Single-residue changes in a nanobody designed against an ABM domain-containing protein

The target was an ABM domain-containing protein, or possibly one domain of it. Its binding site combined a helical surface with neighbouring strands and a short stretch of loop. The binder was a nanobody (VHH) of 123 residues.

Target sequence: MTVVVTAVFTPKEGAFDDVVSALSPAIAEVHEEPGCILYAIHEAPNGQVVMIEKWENAELLDAHGAGDAVKRLNASLEGLLAEPVEVTRLAAIPAGTSAQGAL

Starting nanobody sequence: QVQLQESGGGLVQAGGSLRLSCTASGRTVSNYPRGWFRQAPGKEREFVATVSWSGGITDYADSVKGRFTISRDNAKNTVYLQMNSLKPEDTAVYYCAASGYGFGRGYSGFDYWGQGTQVTVSS

Here is the predicted structure of the unmutated complex.
């Protein structure tokens, strides 16, 4: 069963570009990981960076969380965030067409 | 606000068993990866065990492998540490920890901590 994830990064004052710069190489690396269907960042109006992810299954998401890309990313984010990354793991509630009603 | 609540500590004789529980409150942290750490008097806090959010990946300190088992029940937002064949050297305050993004053995990689529960193993 696929898993959708949101991860919210809250940069310290003045650190938005630094957070994006830390995320960019990690994103490229994660796209090569088994089971990564989606791993993409978005700017929110309040200055947060919101990542939306989709993984083939829970086991491959676990492997991602234990993996070297996340370890390196966490090291590069050190000192840049005002609070811990807020991560939410989501199950779809499908509605309408399969293409439009679920990620 | 995240809260982690440990329970199940106590006094036990060497060779005995205890089961620690860690219950999380708060919607976002309930399914975070969890770890157990321990701190004996006069020593640094040390890694004991960790479990992934789905329960599929576990890791253990060498000193506890084969004796301790970490598990989780996501329906109850609870992580367990089953401690068997306890030794006086296992005497410590045991802390539950949680991390939202990634996990590993490092104490600094965990963002949320419980208050700890005392385990005392008598000879």
């Amino acid at each position: 069963m696929t898993v959708v994830v949101t991860a919210v990064f809250t940069p310290k004052e003045g650190a938005f570009d630094d957070v994006v710069s830390a995320l960019s190489p990690a994103i490229a690396e994660v796209h090569e990981e088994p089971g990564c269907i989606l791993y993409a960042i978005h700017e929110a109006p309040n200055g947060q960076v919101v990542m939306i992810e989709k993984w083939e299954n829970a086991e491959l998401l676990d492997a991602h969380g234990a993996g070297d890309a996340v370890k390196r990313l966490n090291a590069s984010l050190e000192g840049l965030l005002a609070e811990p990354v807020e991560v939410t793991r989501l199950a779809a509630i499908p509605a309408g067409t399969s293409a439009q009603g679920a990620l | 606000q995240v809260q982690l609540q440990e329970s199940g500590g106590g006094l036990v004789q060497a060779g005995g068993s205890l089961r620690l529980s860690c219950t999380a409150s708060g919607r976002t942290v309930s399914n975070y990866p969890r770890g157990w750490f321990r701190q004996a008097p006069g020593k640094e806090r040390e890694f004991v065990a960790t479990v992934s959010w789905s329960g599929g990946i576990t890791d253990y300190a060498d000193s506890v492998k084969g004796r301790f088992t970490i598990s989780r029940d996501n329906a109850k937002n609870t992580v367990y540490l089953q401690m068997n064949s306890l030794k006086p050297e296992d005497t410590a305050v045991y802390y539950c920890a949680a991390s939202g993004y990634g996990f590993g053995r490092g104490y600094s990689g965990f963002d949320y901590w419980g208050q700890g529960t005392q385990v005392t193993v008598s000879s």

Numbering is sequential along each chain rather than by an antibody scheme. All structures were predicted, and the effect of each change was deduced from the modelled interface, not measured. Each design carried one change to the baseline, the best sequence up to that point.

In the starting model, Thr28 and Tyr32 of the nanobody's CDR1 lay against target Glu86 and Val87, respectively. CDR2 gathered around target Asp62 through Ser52, Trp53, Ser54 and Ile57. In CDR3, Gly100 met target Arg89, Tyr101 sat among hydrophobic side chains, Phe103 covered target Gly65 and Ala66, and Asp111 and Tyr112 rested on target Pro84.

Thr28→Ser, in CDR1, left predicted binding about the same. The threonine had packed against target Glu86, whereas the serine only grazed Glu86 and Val87. Serine keeps the hydroxyl but lacks the methyl group, which apparently contributed little. The starting sequence remained the baseline.

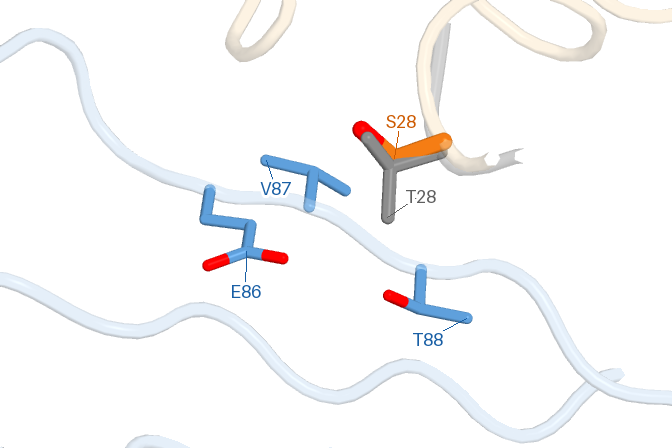
Thr28→Ser beside target Glu86, Val87 and Thr88, with the old side chain in gray, the new one in orange and target residues in blue, as in all close-ups. These views use one predicted model apiece and draw its polar contacts as dashes; some don't hold up in repeat predictions, and the text doesn't count them.

Thr28→Gly weakened predicted binding and was not kept. The side chain that had met target Glu86 was gone, and the model could not place the nanobody reliably. Since serine had been tolerated with little contact, the cost may have come from glycine's greater backbone freedom loosening CDR1.

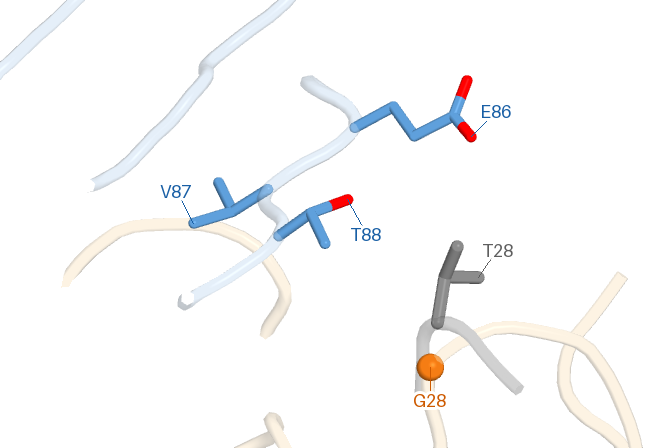
Thr28→Gly with target Glu86, Val87 and Thr88.

With Gly56→Lys, in CDR2, predicted binding was weaker, and the baseline stood. The glycine had only brushed target Asp62. A lysine might seem a natural partner for that acidic residue, but no dependable pose emerged. Glycine can adopt backbone angles that are unfavorable for other residues, and the CDR2 turn may have needed them.

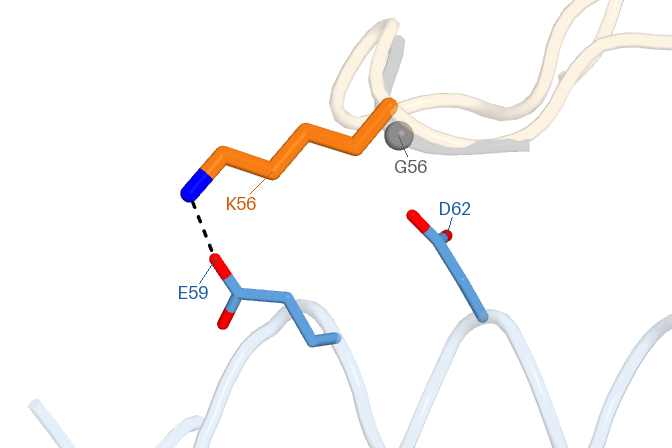
Gly56→Lys near target Glu59 and Asp62.

Gly109→Leu, in CDR3, strengthened predicted binding. The glycine had made no consistent contact with the target, and the leucine just reached target Asn74. Meanwhile, nanobody Ser52 lost its packing against target Asp62, and nanobody Phe103 its packing against target Gly65. These contacts do not explain the gain, although replacing a flexible glycine may have steadied the long loop. This design became the baseline, and Leu109 was carried forward.

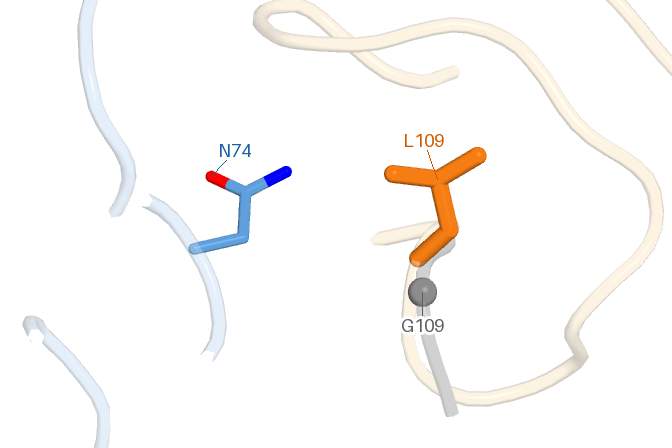
Gly109→Leu beside target Asn74.

Ile57→Val, in CDR2, made predicted binding much weaker and was discarded. The isoleucine had packed against target Asp62, whereas the valine variant had no reliable placement. Valine is similarly branched and hydrophobic but one carbon shorter, so that extra reach may have mattered, though the contacts hardly account for so large a loss.

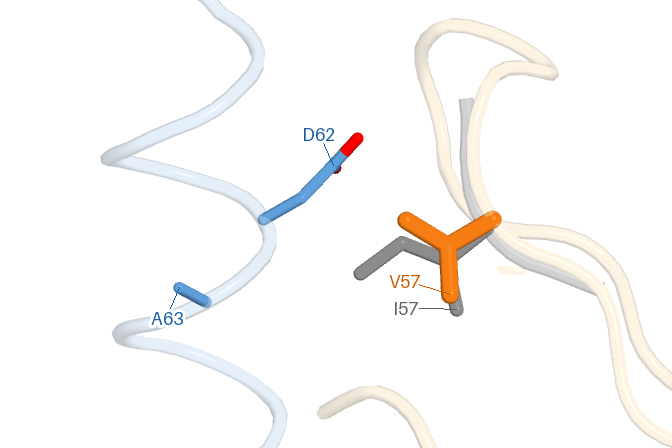
Ile57→Val, overlaid on the earlier design's pose, with target Asp62 and Ala63.

After Gly55→Ser, also in CDR2, predicted binding was far weaker, and the baseline was retained. The glycine had no persistent target contact, and the serine variant's pose was uncertain, so no lost interaction explains the result. As at position 56, glycine may have allowed the turn that presented the neighbouring residues to target Asp62.

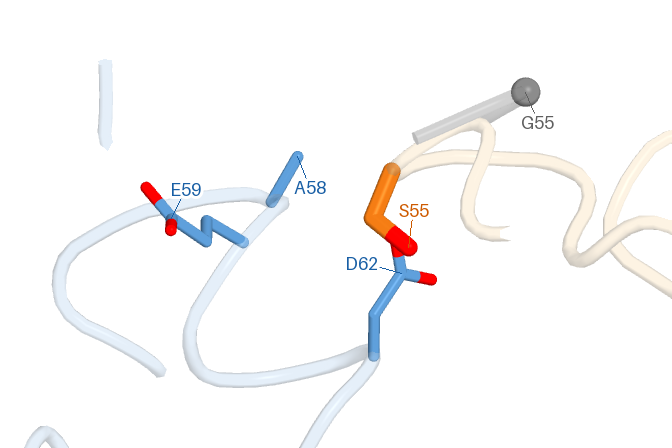
Gly55→Ser, overlaid on the earlier design's pose, near target Ala58, Glu59 and Asp62.

Asn31→Tyr, in CDR1, greatly weakened predicted binding and was set aside. In the baseline, the backbone of Asn31 formed a hydrogen bond with target Arg89. Tyrosine has the same backbone groups, yet the variant gave no trustworthy complex. Its bulky ring may have crowded the target strand or shifted the loop out of bonding position.

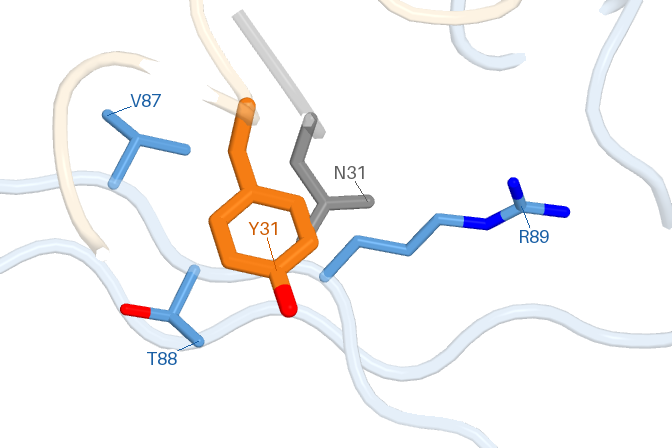
Asn31→Tyr with target Val87, Thr88 and Arg89.

For Asp111→Leu, in CDR3, predicted binding was much weaker, leaving the baseline as it was. The aspartate had rested against target Pro84. Leucine would seem well suited to a proline ring, but the model found no convincing arrangement. The carboxylate may have helped shape the base of CDR3 or favored exposure to water, neither of which the target contacts reveal.

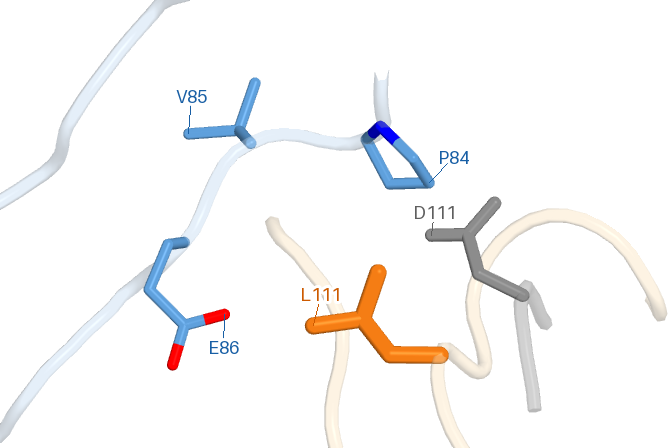
Asp111→Leu beside target Pro84, Val85 and Glu86.

Trp53→Asn, in CDR2, sharply weakened predicted binding and was not adopted. The tryptophan had packed against target Val3, Ala58, Leu61 and Arg89 while hydrogen-bonding to Asp62, thereby bridging helix and strands. The variant could not be positioned with confidence. Asparagine can donate a hydrogen bond, but it was probably too small and polar to cover this largely nonpolar patch.

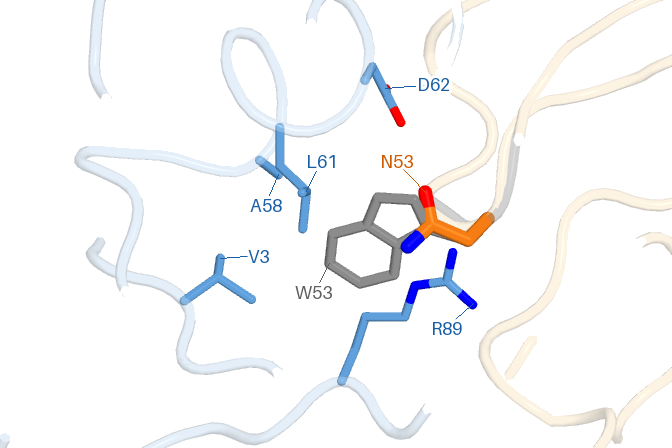
Trp53→Asn, overlaid on the earlier design's pose, with target Val3, Ala58, Leu61, Asp62 and Arg89.

With Gly102→His, in CDR3, predicted binding became far weaker, and the change was dropped. The glycine had lightly touched target Gly65, Val70 and Asn74, and no clear binding mode was found with histidine. The loop ran close to the helical surface here and may have left no room for a ring.

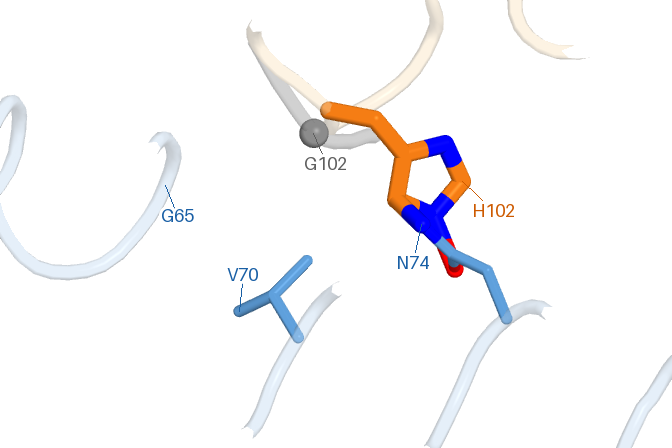
Gly102→His among target Gly65, Val70 and Asn74.

Ser52→Met, in CDR2, gave much weaker predicted binding and was not retained. The serine had hydrogen-bonded to target Asp62, while the methionine variant lacked a dependable pose. A small hydroxyl is a good donor to a carboxylate. Methionine cannot fill that role, and its length may also have crowded the site.

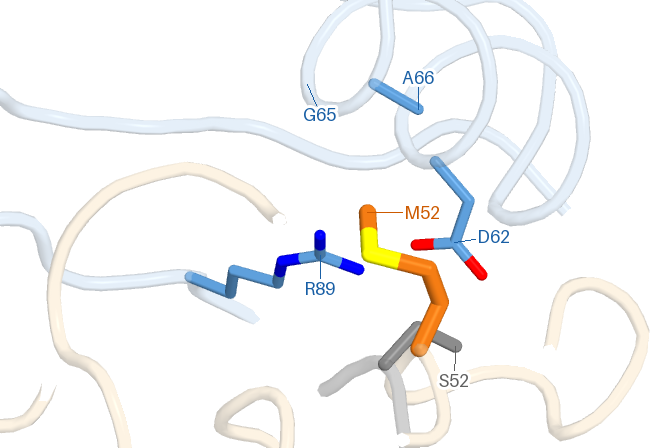
Ser52→Met with target Asp62, Gly65, Ala66 and Arg89.

Phe103→Lys, in CDR3, weakened predicted binding substantially, and the baseline held. The phenylalanine had packed on target Ala66, with a hydrogen bond joining its backbone to that of target Gly65. With lysine, the placement was unreliable. Small helix residues leave a shallow surface that a flat ring can cover, and a flexible, charged chain probably neither covered it nor held the backbone bond in place.

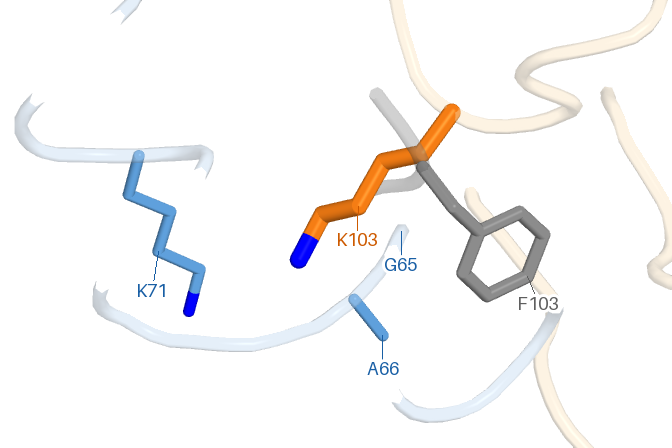
Phe103→Lys near target Gly65, Ala66 and Lys71.

Trp53→Glu, in CDR2, left predicted binding far weaker and was also discarded. No credible pose replaced the tryptophan's packing on target Val3, Ala58, Leu61 and Arg89 or its bond to Asp62. Glutamate could in principle pair with Arg89, but it would also bring negative charge near Asp62. Because neutral asparagine had fared similarly, loss of the large ring was the likelier shared cause.

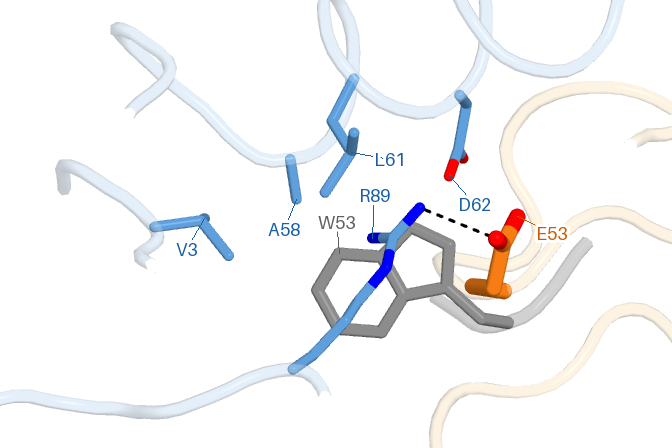
Trp53→Glu with target Val3, Ala58, Leu61, Asp62 and Arg89.

Gly56→Lys, now made in the baseline containing Leu109, produced much weaker predicted binding and was not kept. The glycine's faint contact with target Asp62 again gave way to an uncertain pose. A loss in both backgrounds supported the inference that this CDR2 turn needed glycine more than a complementary charge.

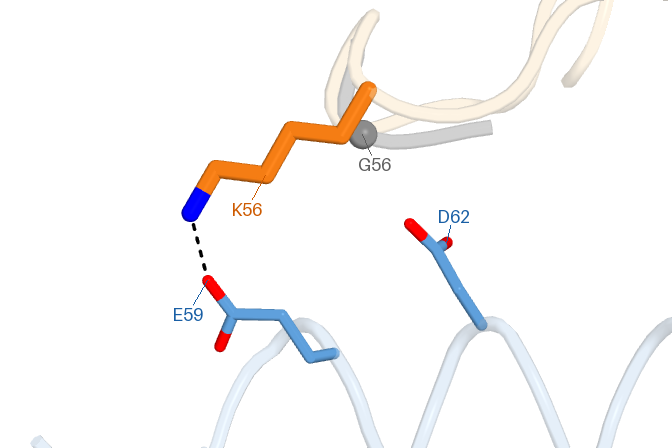
Gly56→Lys in the Leu109 background, near target Glu59 and Asp62.

Following Tyr32→Ile, in CDR1, predicted binding was greatly weakened, so the tyrosine stayed. It had packed against target Val87, and in the starting model it had also hydrogen-bonded to that residue's backbone. The isoleucine variant could not be placed reliably. Hydrophobicity alone was apparently insufficient, perhaps because the shorter, branched side chain lacked tyrosine's reach and hydroxyl.

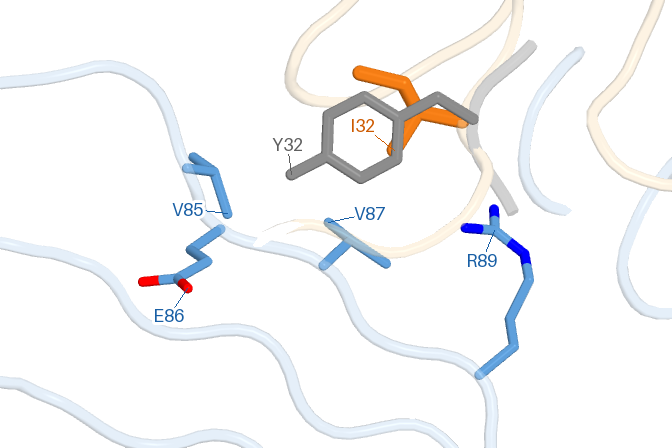
Tyr32→Ile with target Val85, Glu86, Val87 and Arg89.

Tyr101→Leu, in CDR3, made predicted binding much stronger. The tyrosine had packed among target Phe9, Val70, Leu73, Val85 and Val87 and hydrogen-bonded to target Tyr39. The leucine made more limited contact, packing against target Asn74 and Val85. Elsewhere, nanobody Ser52 regained its packing on target Asp62, the backbone of nanobody Ser54 gained a hydrogen bond to Asp62, and nanobody Phe103 again lay against target Gly65. The smaller side chain may have fitted the hydrophobic pocket with less strain, letting both loops settle against the helical surface. This design became the baseline, carrying Leu101 and Leu109.

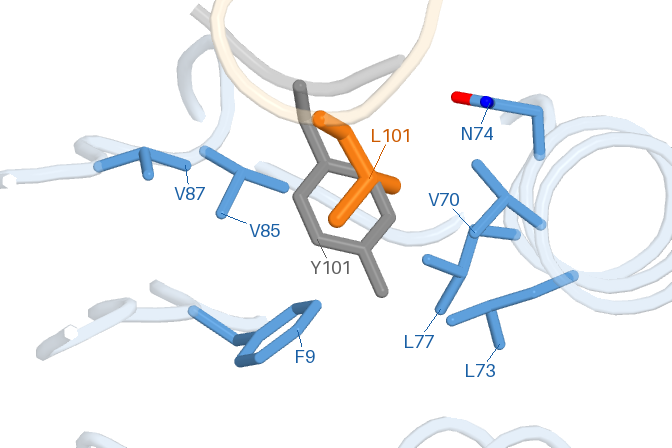
Tyr101→Leu among target Phe9, Val70, Leu73, Asn74, Leu77, Val85 and Val87.

With Leu101→Ala, predicted binding was far weaker, and the leucine was retained. It had packed against target Asn74 and Val85, whereas alanine gave no well-defined complex. A lone methyl group probably left the pocket unfilled. Taken together, tyrosine, leucine and alanine suggested a preference for a nonpolar side chain of intermediate size.

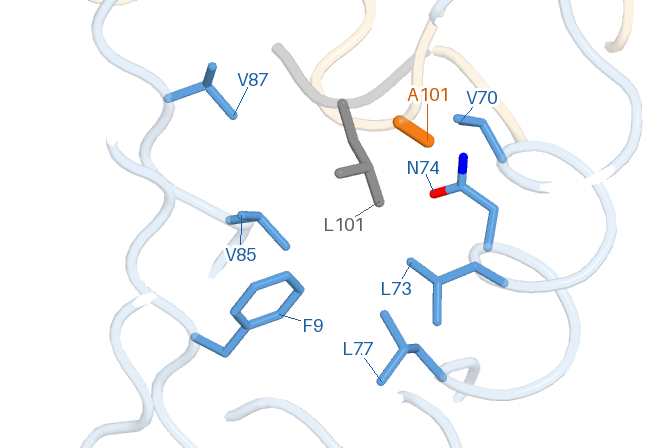
Leu101→Ala, overlaid on the earlier design's pose, with target Phe9, Val70, Leu73, Asn74, Leu77, Val85 and Val87.

Thr28→Asn, in CDR1, left predicted binding essentially unchanged, and the baseline was kept. In this background the threonine only skimmed target Glu86, Val87 and Thr88. The asparagine hydrogen-bonded to Glu86 and Thr88 and packed against Thr88, while the backbone bond from nanobody Ser54 to target Asp62 disappeared. That loss may have offset the gains, or the new bonds may have been worth little at an edge where water competes for them.

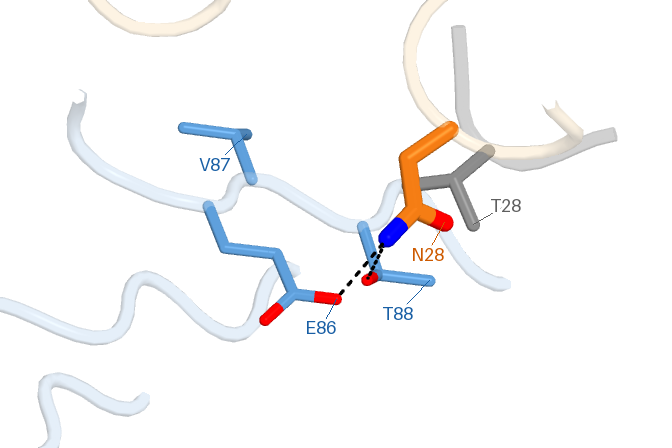
Thr28→Asn beside target Glu86, Val87 and Thr88.

The best design overall combined Gly109→Leu and Tyr101→Leu, both in CDR3. Its predicted binding was much stronger than that of the starting nanobody, although the modelled interface was only moderately confident. In that model, both leucines packed against target Asn74.

Final nanobody sequence: QVQLQESGGGLVQAGGSLRLSCTASGRTVSNYPRGWFRQAPGKEREFVATVSWSGGITDYADSVKGRFTISRDNAKNTVYLQMNSLKPEDTAVYYCAASGLGFGRGYSLFDYWGQGTQVTVSS

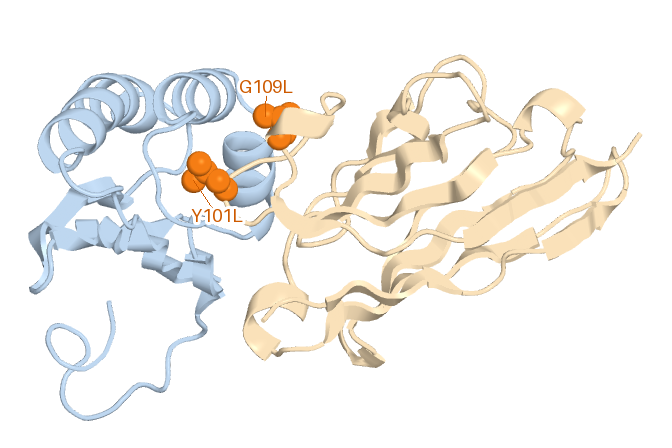
The whole final complex, with the target in pale blue, the nanobody in pale orange and the side chains that differ from the start as orange spheres.

The predictions favored a binder that spanned this target's helices and strands with closely fitted side chains. In CDR2, they favored the large ring of Trp53 over target Val3, Ala58, Leu61 and Arg89, with the small donor Ser52 and the nonpolar Ile57 at target Asp62. In CDR3, they favored a medium-sized hydrophobic residue, Leu101, against target Asn74 and Val85, with Leu109 nearby, an aromatic Phe103 over target Gly65 and Ala66, and Asp111 beside target Pro84. In CDR1, they favored Tyr32 at target Val87 and the compact Asn31, while position 28 accepted threonine, serine or asparagine but not glycine. Nanobody Ser54, Gly100 and Tyr112 also contributed to the modelled interface but were not varied.

The predictions argued against the side chains tried in place of nanobody glycines 55, 56 and 102, against replacing Trp53 or Phe103 with polar or charged residues, and against shrinking position 101 to alanine. They favored overall fit above additional contacts, since new hydrogen bonds at position 28 brought no clear benefit and the largest gain came from a side chain that touched less of the target.